# Refining a minibinder against a GAIN subdomain A protein

The starting design is a 63-residue minibinder that lays a helix and the adjoining β-strands against a largely helical site on its target, an AGRL2-4 GAIN subdomain A domain-containing protein from Euteleostomi.

Target sequence: MKSGEMAANIARELAEHTKNHLYAGDITYSVSAMVQLVNLLDVQLRNLTPGGKDSAARSLNKAMVETVNNLLQPQALNAWRDLNASEQQRAATKLLDTVEDSAFVLADNLLKTDIVRENTDNIRKGQIS

Starting design: MSELRVDVYREDGKKIRRLVITLDGKEIEIVVDEDGEVEFTNLPEPFVEIFEEAAREWARRRL

In silico complex, binder last:
Amino acid sequence: MKSGEMAANIARELAEHTKNHLYAGDITYSVSAMVQLVNLLDVQLRNLTPGGKDSAARSLNKAMVETVNNLLQPQALNAWRDLNASEQQRAATKLLDTVEDSAFVLADNLLKTDIVRENTDNIRKGQIS
Amino acid sequence: MSELRVDVYREDGKKIRRLVITLDGKEIEIVVDEDGEVEFTNLPEPFVEIFEEAAREWARRRL
Repeated sequence: MKSGEMAANIARELAEHTKNHLYAGDITYSVSAMVQLVNLLDVQLRNLTPGGKDSAARSLNKAMVETVNNLLQPQALNAWRDLNASEQQRAATKLLDTVEDSAFVLADNLLKTDIVRENTDNIRKGQIS
Repeated sequence: MSELRVDVYREDGKKIRRLVITLDGKEIEIVVDEDGEVEFTNLPEPFVEIFEEAAREWARRRL
């Protein structure tokens, strides 16, 4: 376990859980957990070295990408469709929001800033490897 | 390579928001302009149906 990276470890566990067969409750749970984990990481970064921040941010982002991928697999489709329309739209919107928030957390805490292409109104991106 | 990227830029005077999710060389892309036009790349059709309105809402909140 990486020092001071409890949120990233929990995110890794979420990524592993979503590899299993999913039900509608797993969709809503997973999306809510992702939101909370991004927020938890922000709190925990305060006590980390710059290298620790970079490592924790990369670990979280990798787990988030894996979780999103698992939720968008064909085998997860029935779980999404078992949500009513309001729940489905809310979960989908929240998923996109937290994916974006995760990308900004990564960009803010990397030792190497990813290339930000600043033409007139272009802003930024986050990357992991 | 795993990647998560958001680009915000202008094209032909319109603000564009582009989300890219890359896992193992496969790239899922969601592009929304300020008029609410949405384009998906490599997202299976059933998920396009699920995410179309969500993508508009996501972009609207951030414009």

On the binder's helix, F47 and F51 meet a hydrophobic patch around target L72 and W80, while W58 lies across target L96, D97 and E100. The strands contribute L4 and L19 near target V99, and binder R17, R61 and R62 form salt bridges in the acidic stretch around target E100.

All structures and binding effects here come from computation rather than experiment. Each candidate makes several replacements in the working design, the best so far, and is compared with it.

## L4D/E53L

L4D/E53L leaves predicted binding about the same. Binder L4 rests against target V65, V99 and A103, whereas aspartate only grazes N61 and V65. On the helix, L53 loses most of the glutamate's contact with target Q89. The binder shifts, bringing its V6 to target V99 and its V8 to E100 and F104, which may offset the losses. The starting design stays.

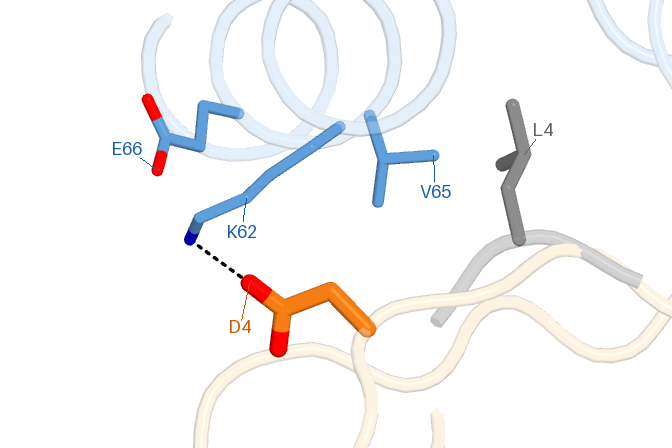
L4D near target K62, V65 and E66, with the old binder overlaid on the new pose, the old side chain gray, the new one orange and target residues blue. Each close-up shows one of several predicted models, with close polar atoms joined by dashes; the discussion ignores those that don't recur across predictions.

## E3A/V8R

The predicted effect of E3A/V8R is positive. On the first strand, A3 gives up a hydrogen bond to target Q127. Position 8 leaves target I123, and its arginine lies against F104 and forms a salt bridge with E100, while binder R17 loses its own. A long, positively tipped side chain plausibly suits an aromatic ring beside an acid, though neither replacement is tested alone. Both enter the working design.

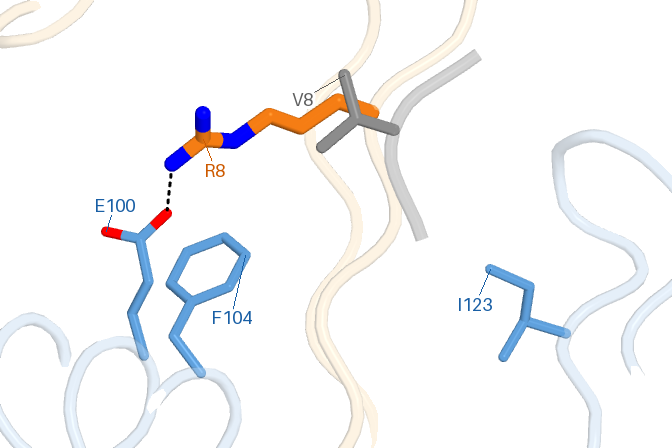
V8R with target E100, F104 and I123.

## I21L/F47Y

I21L/F47Y is predicted to bind worse. Y47 keeps the phenylalanine's contacts and adds hydrogen bonds to the backbone of target L71, Q73 and L77. On the second strand, however, I21 sits against target V68 and leucine only brushes it. That looser fit may outweigh the new bonds, and the pair is dropped.

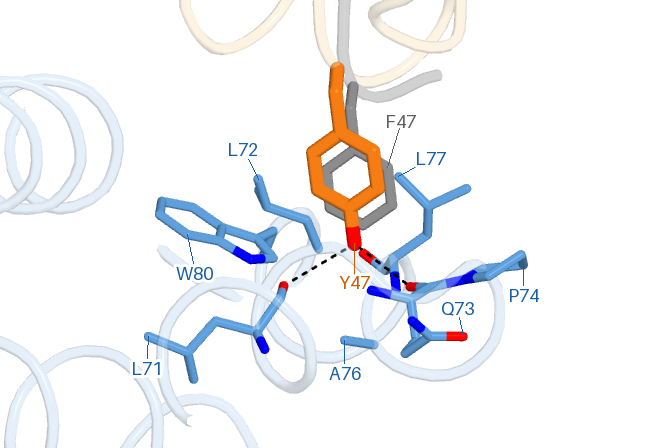
F47Y among target L71, L72, Q73, L77 and W80.

## R5I/Y9N/I50T/R62K

For R5I/Y9N/I50T/R62K, the predicted effect is negative. T50 hydrogen-bonds to target Q88 but loses isoleucine's hydrophobic contact with W80, and K62 keeps the salt bridge to target E100 but not D101. Position 5 moves from target K125 to E100, while position 9 stays off the interface. The binder also shifts, pulling its L4 from target V65 and V99, so lost nonpolar contact may be the cost.

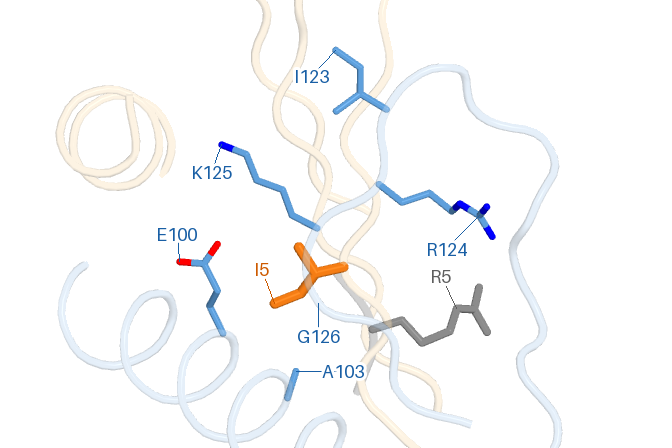
R5I near target E100, A103 and K125.

## Y9E/I21V/A54L/E57Q

Predicted binding also worsens with Y9E/I21V/A54L/E57Q. Binder A54 nestles against target A92 and T93, but leucine meets Q89 instead, suggesting too little room for it. Q57 loses target T93, and nearby binder W58 loses D97. V21 still reaches target V68, and E9 makes no lasting contact.

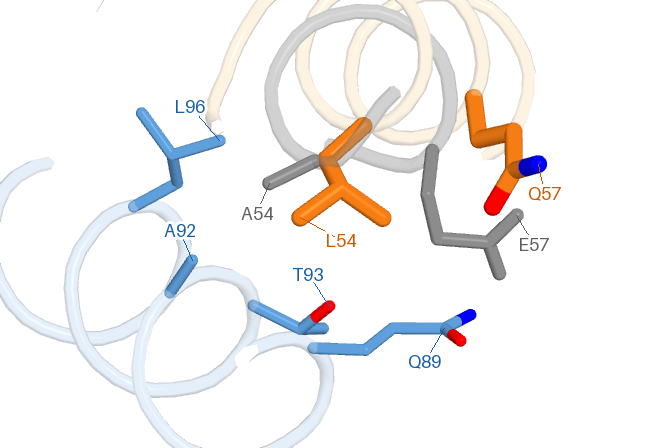
A54L and E57Q opposite target Q89, A92, T93 and L96.

## R5I/K14R/F47P

R5I/K14R/F47P has a strongly negative predicted effect. The F47 ring spans target L72, Q73, L77 and W80, whereas proline merely skims L77 and probably leaves this patch poorly covered. Binder F51 also loses target L96. I5 gives up target K125, and position 14 is out of contact with either residue.

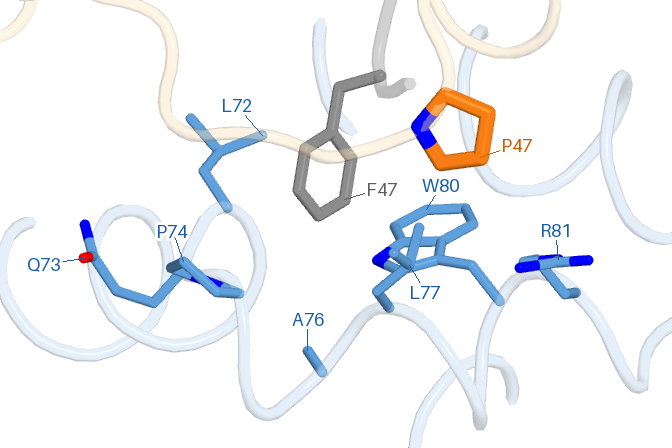
F47P beside target L72, Q73, L77 and W80.

## V6A/L19A/L23K/F47Y

V6A/L19A/L23K/F47Y is predicted to bind better. Y47 again hydrogen-bonds to the backbone of target L71, Q73 and L77, this time with binder I21 intact. The small A6 touches target F104 as well as E100, although A19 largely lets go of V99. K23 keeps target V65 and N69 and reaches E66, an acid that should suit lysine. Binder R17 also regains its salt bridge to target E100. The credit cannot be divided, and all four replacements are carried forward.

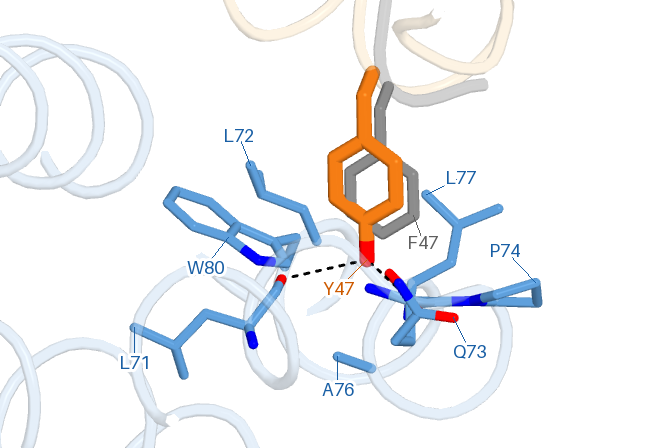
F47Y with target L71, L72, Q73, L77 and W80.

## R17V/E53H/A54Q

With R17V/E53H/A54Q, the predicted effect is negative. V17 cannot form the salt bridge to target E100, and H53 loses Q89. Q54 hydrogen-bonds to target T93, but alanine already does so through its backbone, so the larger residue may add little. Binder A6 and R8 both come away from target F104.

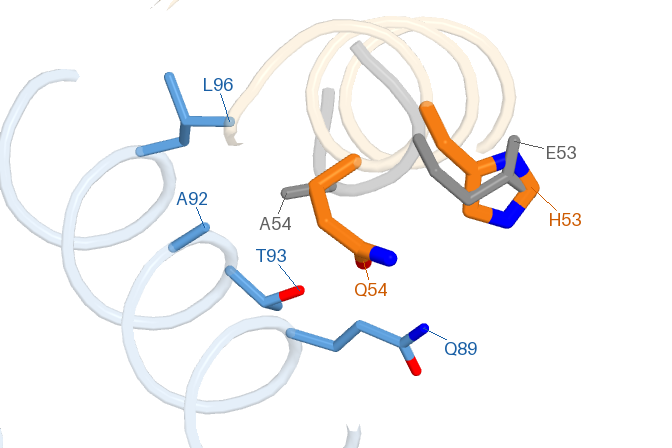
A54Q and E53H facing target Q89, A92 and T93.

## A3S/D7F/R8K/W58T

A3S/D7F/R8K/W58T is predicted to bind far worse. Binder W58 covers target L96, D97 and E100 and hydrogen-bonds to the last, while threonine reaches only L96. K8 keeps the positive charge yet loses target E100 and F104, suggesting that charge alone is not enough. S3 and F7 make only glancing contacts.

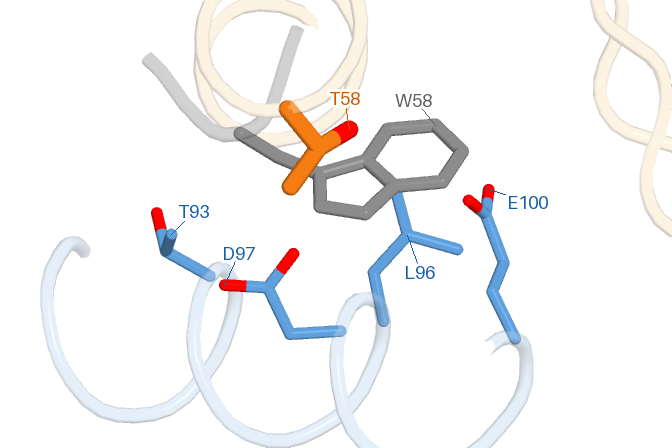
W58T against target T93, L96, D97 and E100.

## D7A/P44M/P46M/Y47L

The predicted effect of D7A/P44M/P46M/Y47L is strongly negative. No reliable binding mode emerges, so the new contacts are unknown. In the working design, P46 touches target L77 and Y47 bonds to the nearby target backbone, while D7 and P44 make no steady contact. Leucine lacks both ring and hydroxyl, and removing the prolines may loosen the start of the binder's helix.

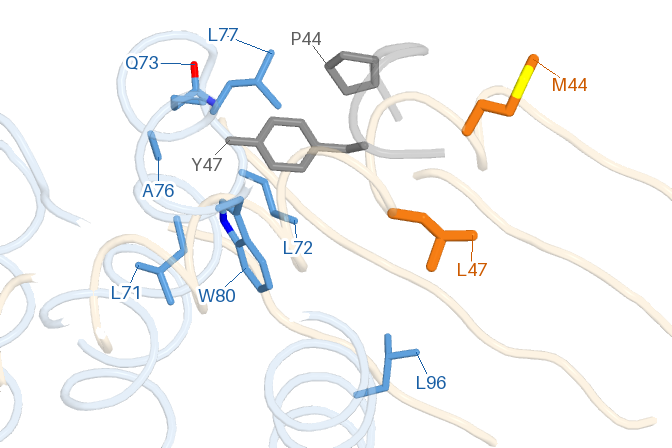
Y47L and P44M, overlaid on the earlier design's pose, with target L72, L77, W80 and L96.

## A6M/T22W/K23N/A54H

Predicted binding is much worse for A6M/T22W/K23N/A54H. M6 loses target F104, N23 loses E66, and W22 hardly touches V65, just like the threonine. H54 gains a hydrogen bond to target Q88 but leaves T93, while binder I50 parts from W80. Bulk at position 54 may disturb how the helix sits.

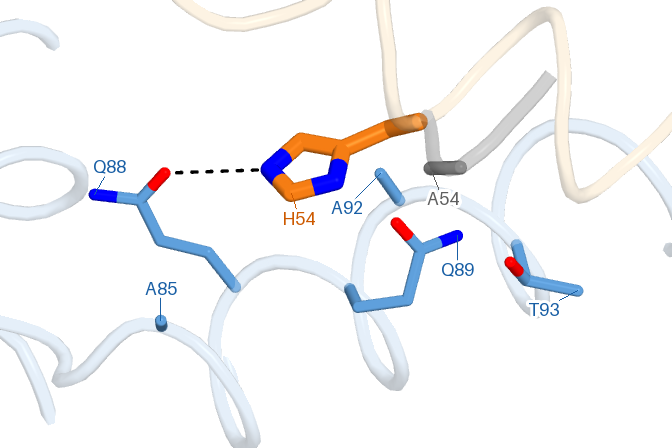
A54H near target Q88, Q89, A92 and T93.

## R5M/A6R/R61K

R5M/A6R/R61K is likewise predicted to bind far worse. Although the target is acidic here, R6 finds no steady partner and forfeits alanine's contacts with E100 and F104. Binder R8 loses its salt bridge too, and K61 fails to keep the one to target D97. Position 5 remains marginal. Placement of positive charge appears to matter more than its amount.

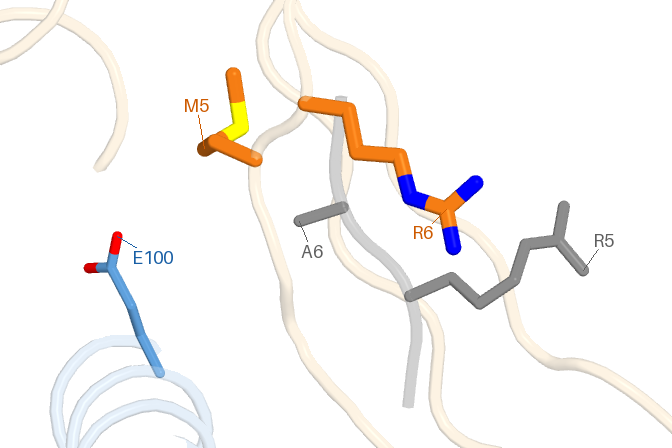
A6R and R5M near target E100, with the old binder overlaid on the new pose.

## M1P/S2D/V31T

For M1P/S2D/V31T, the predicted effect is positive. Positions 1 and 31 stay off the interface, and D2 only brushes target N61 and V65, as serine does. Binder L4 gains target V68 while I30 loses L96, but the contacts do not clearly explain the improvement. All three replacements join the working design.

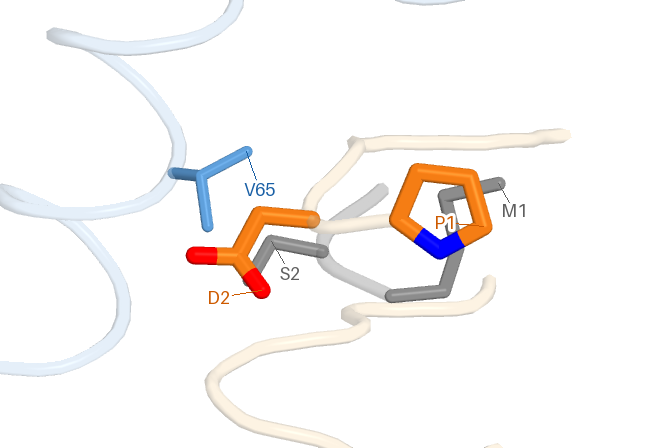
S2D and M1P near target V65.

## L4N/R5L/Y47F/E57Y

L4N/R5L/Y47F/E57Y makes predicted binding far worse. Binder L4 now lies against target M64, V65, V68 and V99, with a backbone hydrogen bond to N61, and asparagine keeps none of this. F47 retains the ring contacts but not the bonds to the target backbone. Y57 stays on target T93 but loses a hydrogen bond to Q89, and L5 has no steady partner. Several losses may add up.

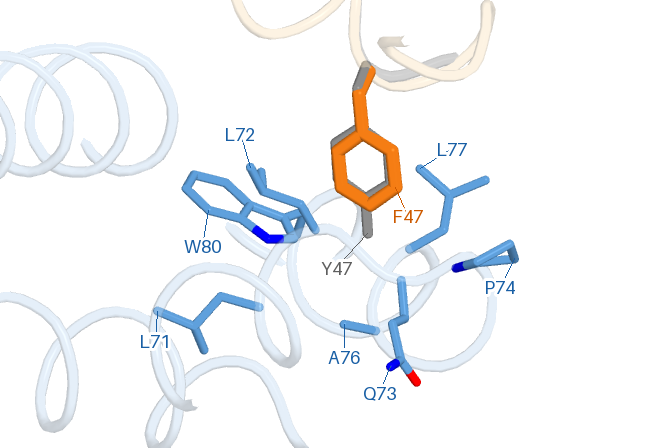
Y47F beside target L71, L72, Q73, L77 and W80.

## I21V/I30M/Y47A/E57Q

The predicted effect of I21V/I30M/Y47A/E57Q is negative. A47 loses tyrosine's hydrogen bonds and only skims target L72 and L77. V21 holds target V68, and Q57 hydrogen-bonds to T93 instead of Q89. On the third strand M30 gains target L96, while binder I28 and L43 reach L72, perhaps partly making up for the missing ring.

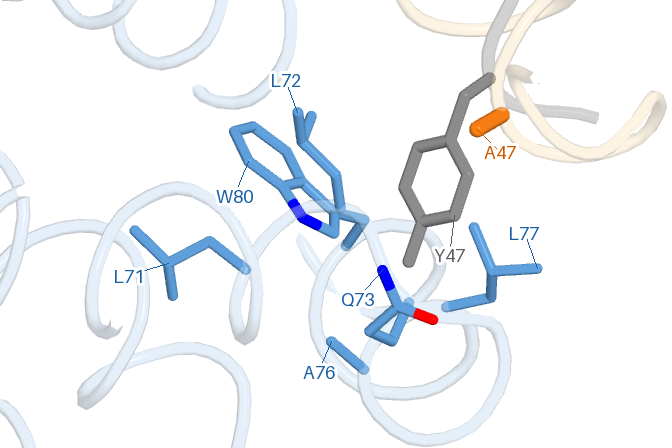
Y47A with target L71, L72, Q73, L77 and W80.

## R5Y/I30L/Y47F/A55N

R5Y/I30L/Y47F/A55N is predicted to bind much worse. Y5 reaches target R117, G126 and Q127, and L30 gains L96, which position 55 still only grazes. Against this, F47 again lacks the bonds to the target backbone, and binder A54 and E57 lose target T93. Since even alanine at 47 accompanies a smaller decline, the missing hydroxyl is probably only part of the cause.

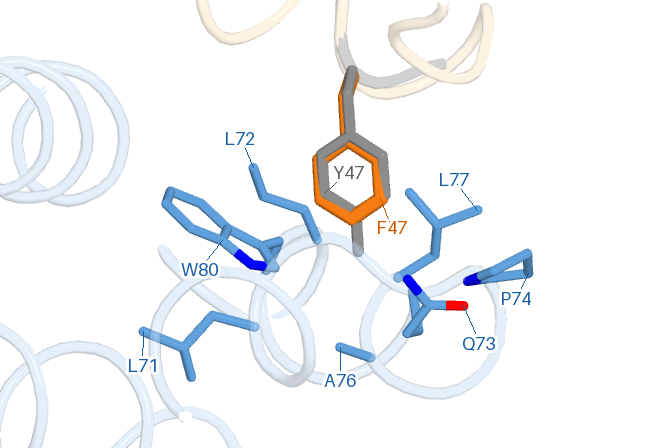
Y47F among target L71, L72, Q73, L77 and W80.

## What the predictions favor

The best design carries M1P/S2D/E3A/V6A/V8R/L19A/L23K/V31T/F47Y. It has a confidently modelled interface and is predicted to bind far better than the start.

Final design: PDALRADRYREDGKKIRRAVITKDGKEIEITVDEDGEVEFTNLPEPYVEIFEEAAREWARRRL

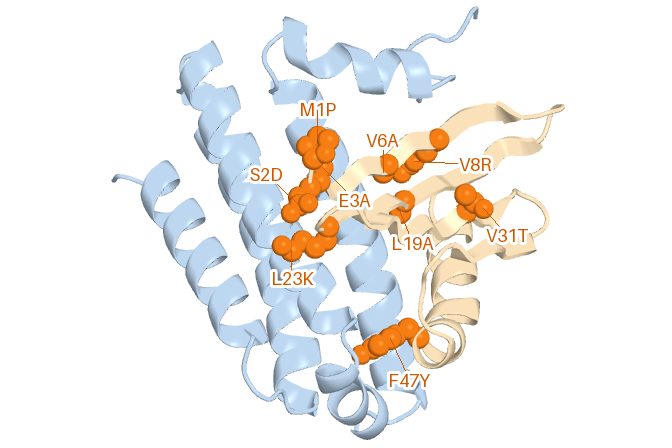
The final complex, with the target pale blue, the binder pale orange and side chains that differ from the start as orange spheres.

Because replacements always come in groups, these preferences are inferences. The predictions favor aromatic residues along the binder's helix: Y47 and F51 over the patch around target L72 and W80, and W58 across L96, D97 and E100. Tyrosine at 47 also bonds to the target backbone, though it does not guarantee a predicted gain. Hydrophobic I50 suits target W80, and position 54 appears to need alanine's small size against A92 and T93.

On the strands, binder L4 and I21 cover the nonpolar surface around target V68, although aspartate at 4 is tolerated in the starting design. A small A6 fits beside target E100 and F104. The acidic residues favor well-placed bases, with binder R8 and R17 at target E100, R61 at D97 and K23 near E66.

The changes to avoid, by these predictions, are removing the rings at 47 or 58, enlarging positions 6 or 54, swapping interface arginines for lysine, and trading hydrophobic contact for a new hydrogen bond.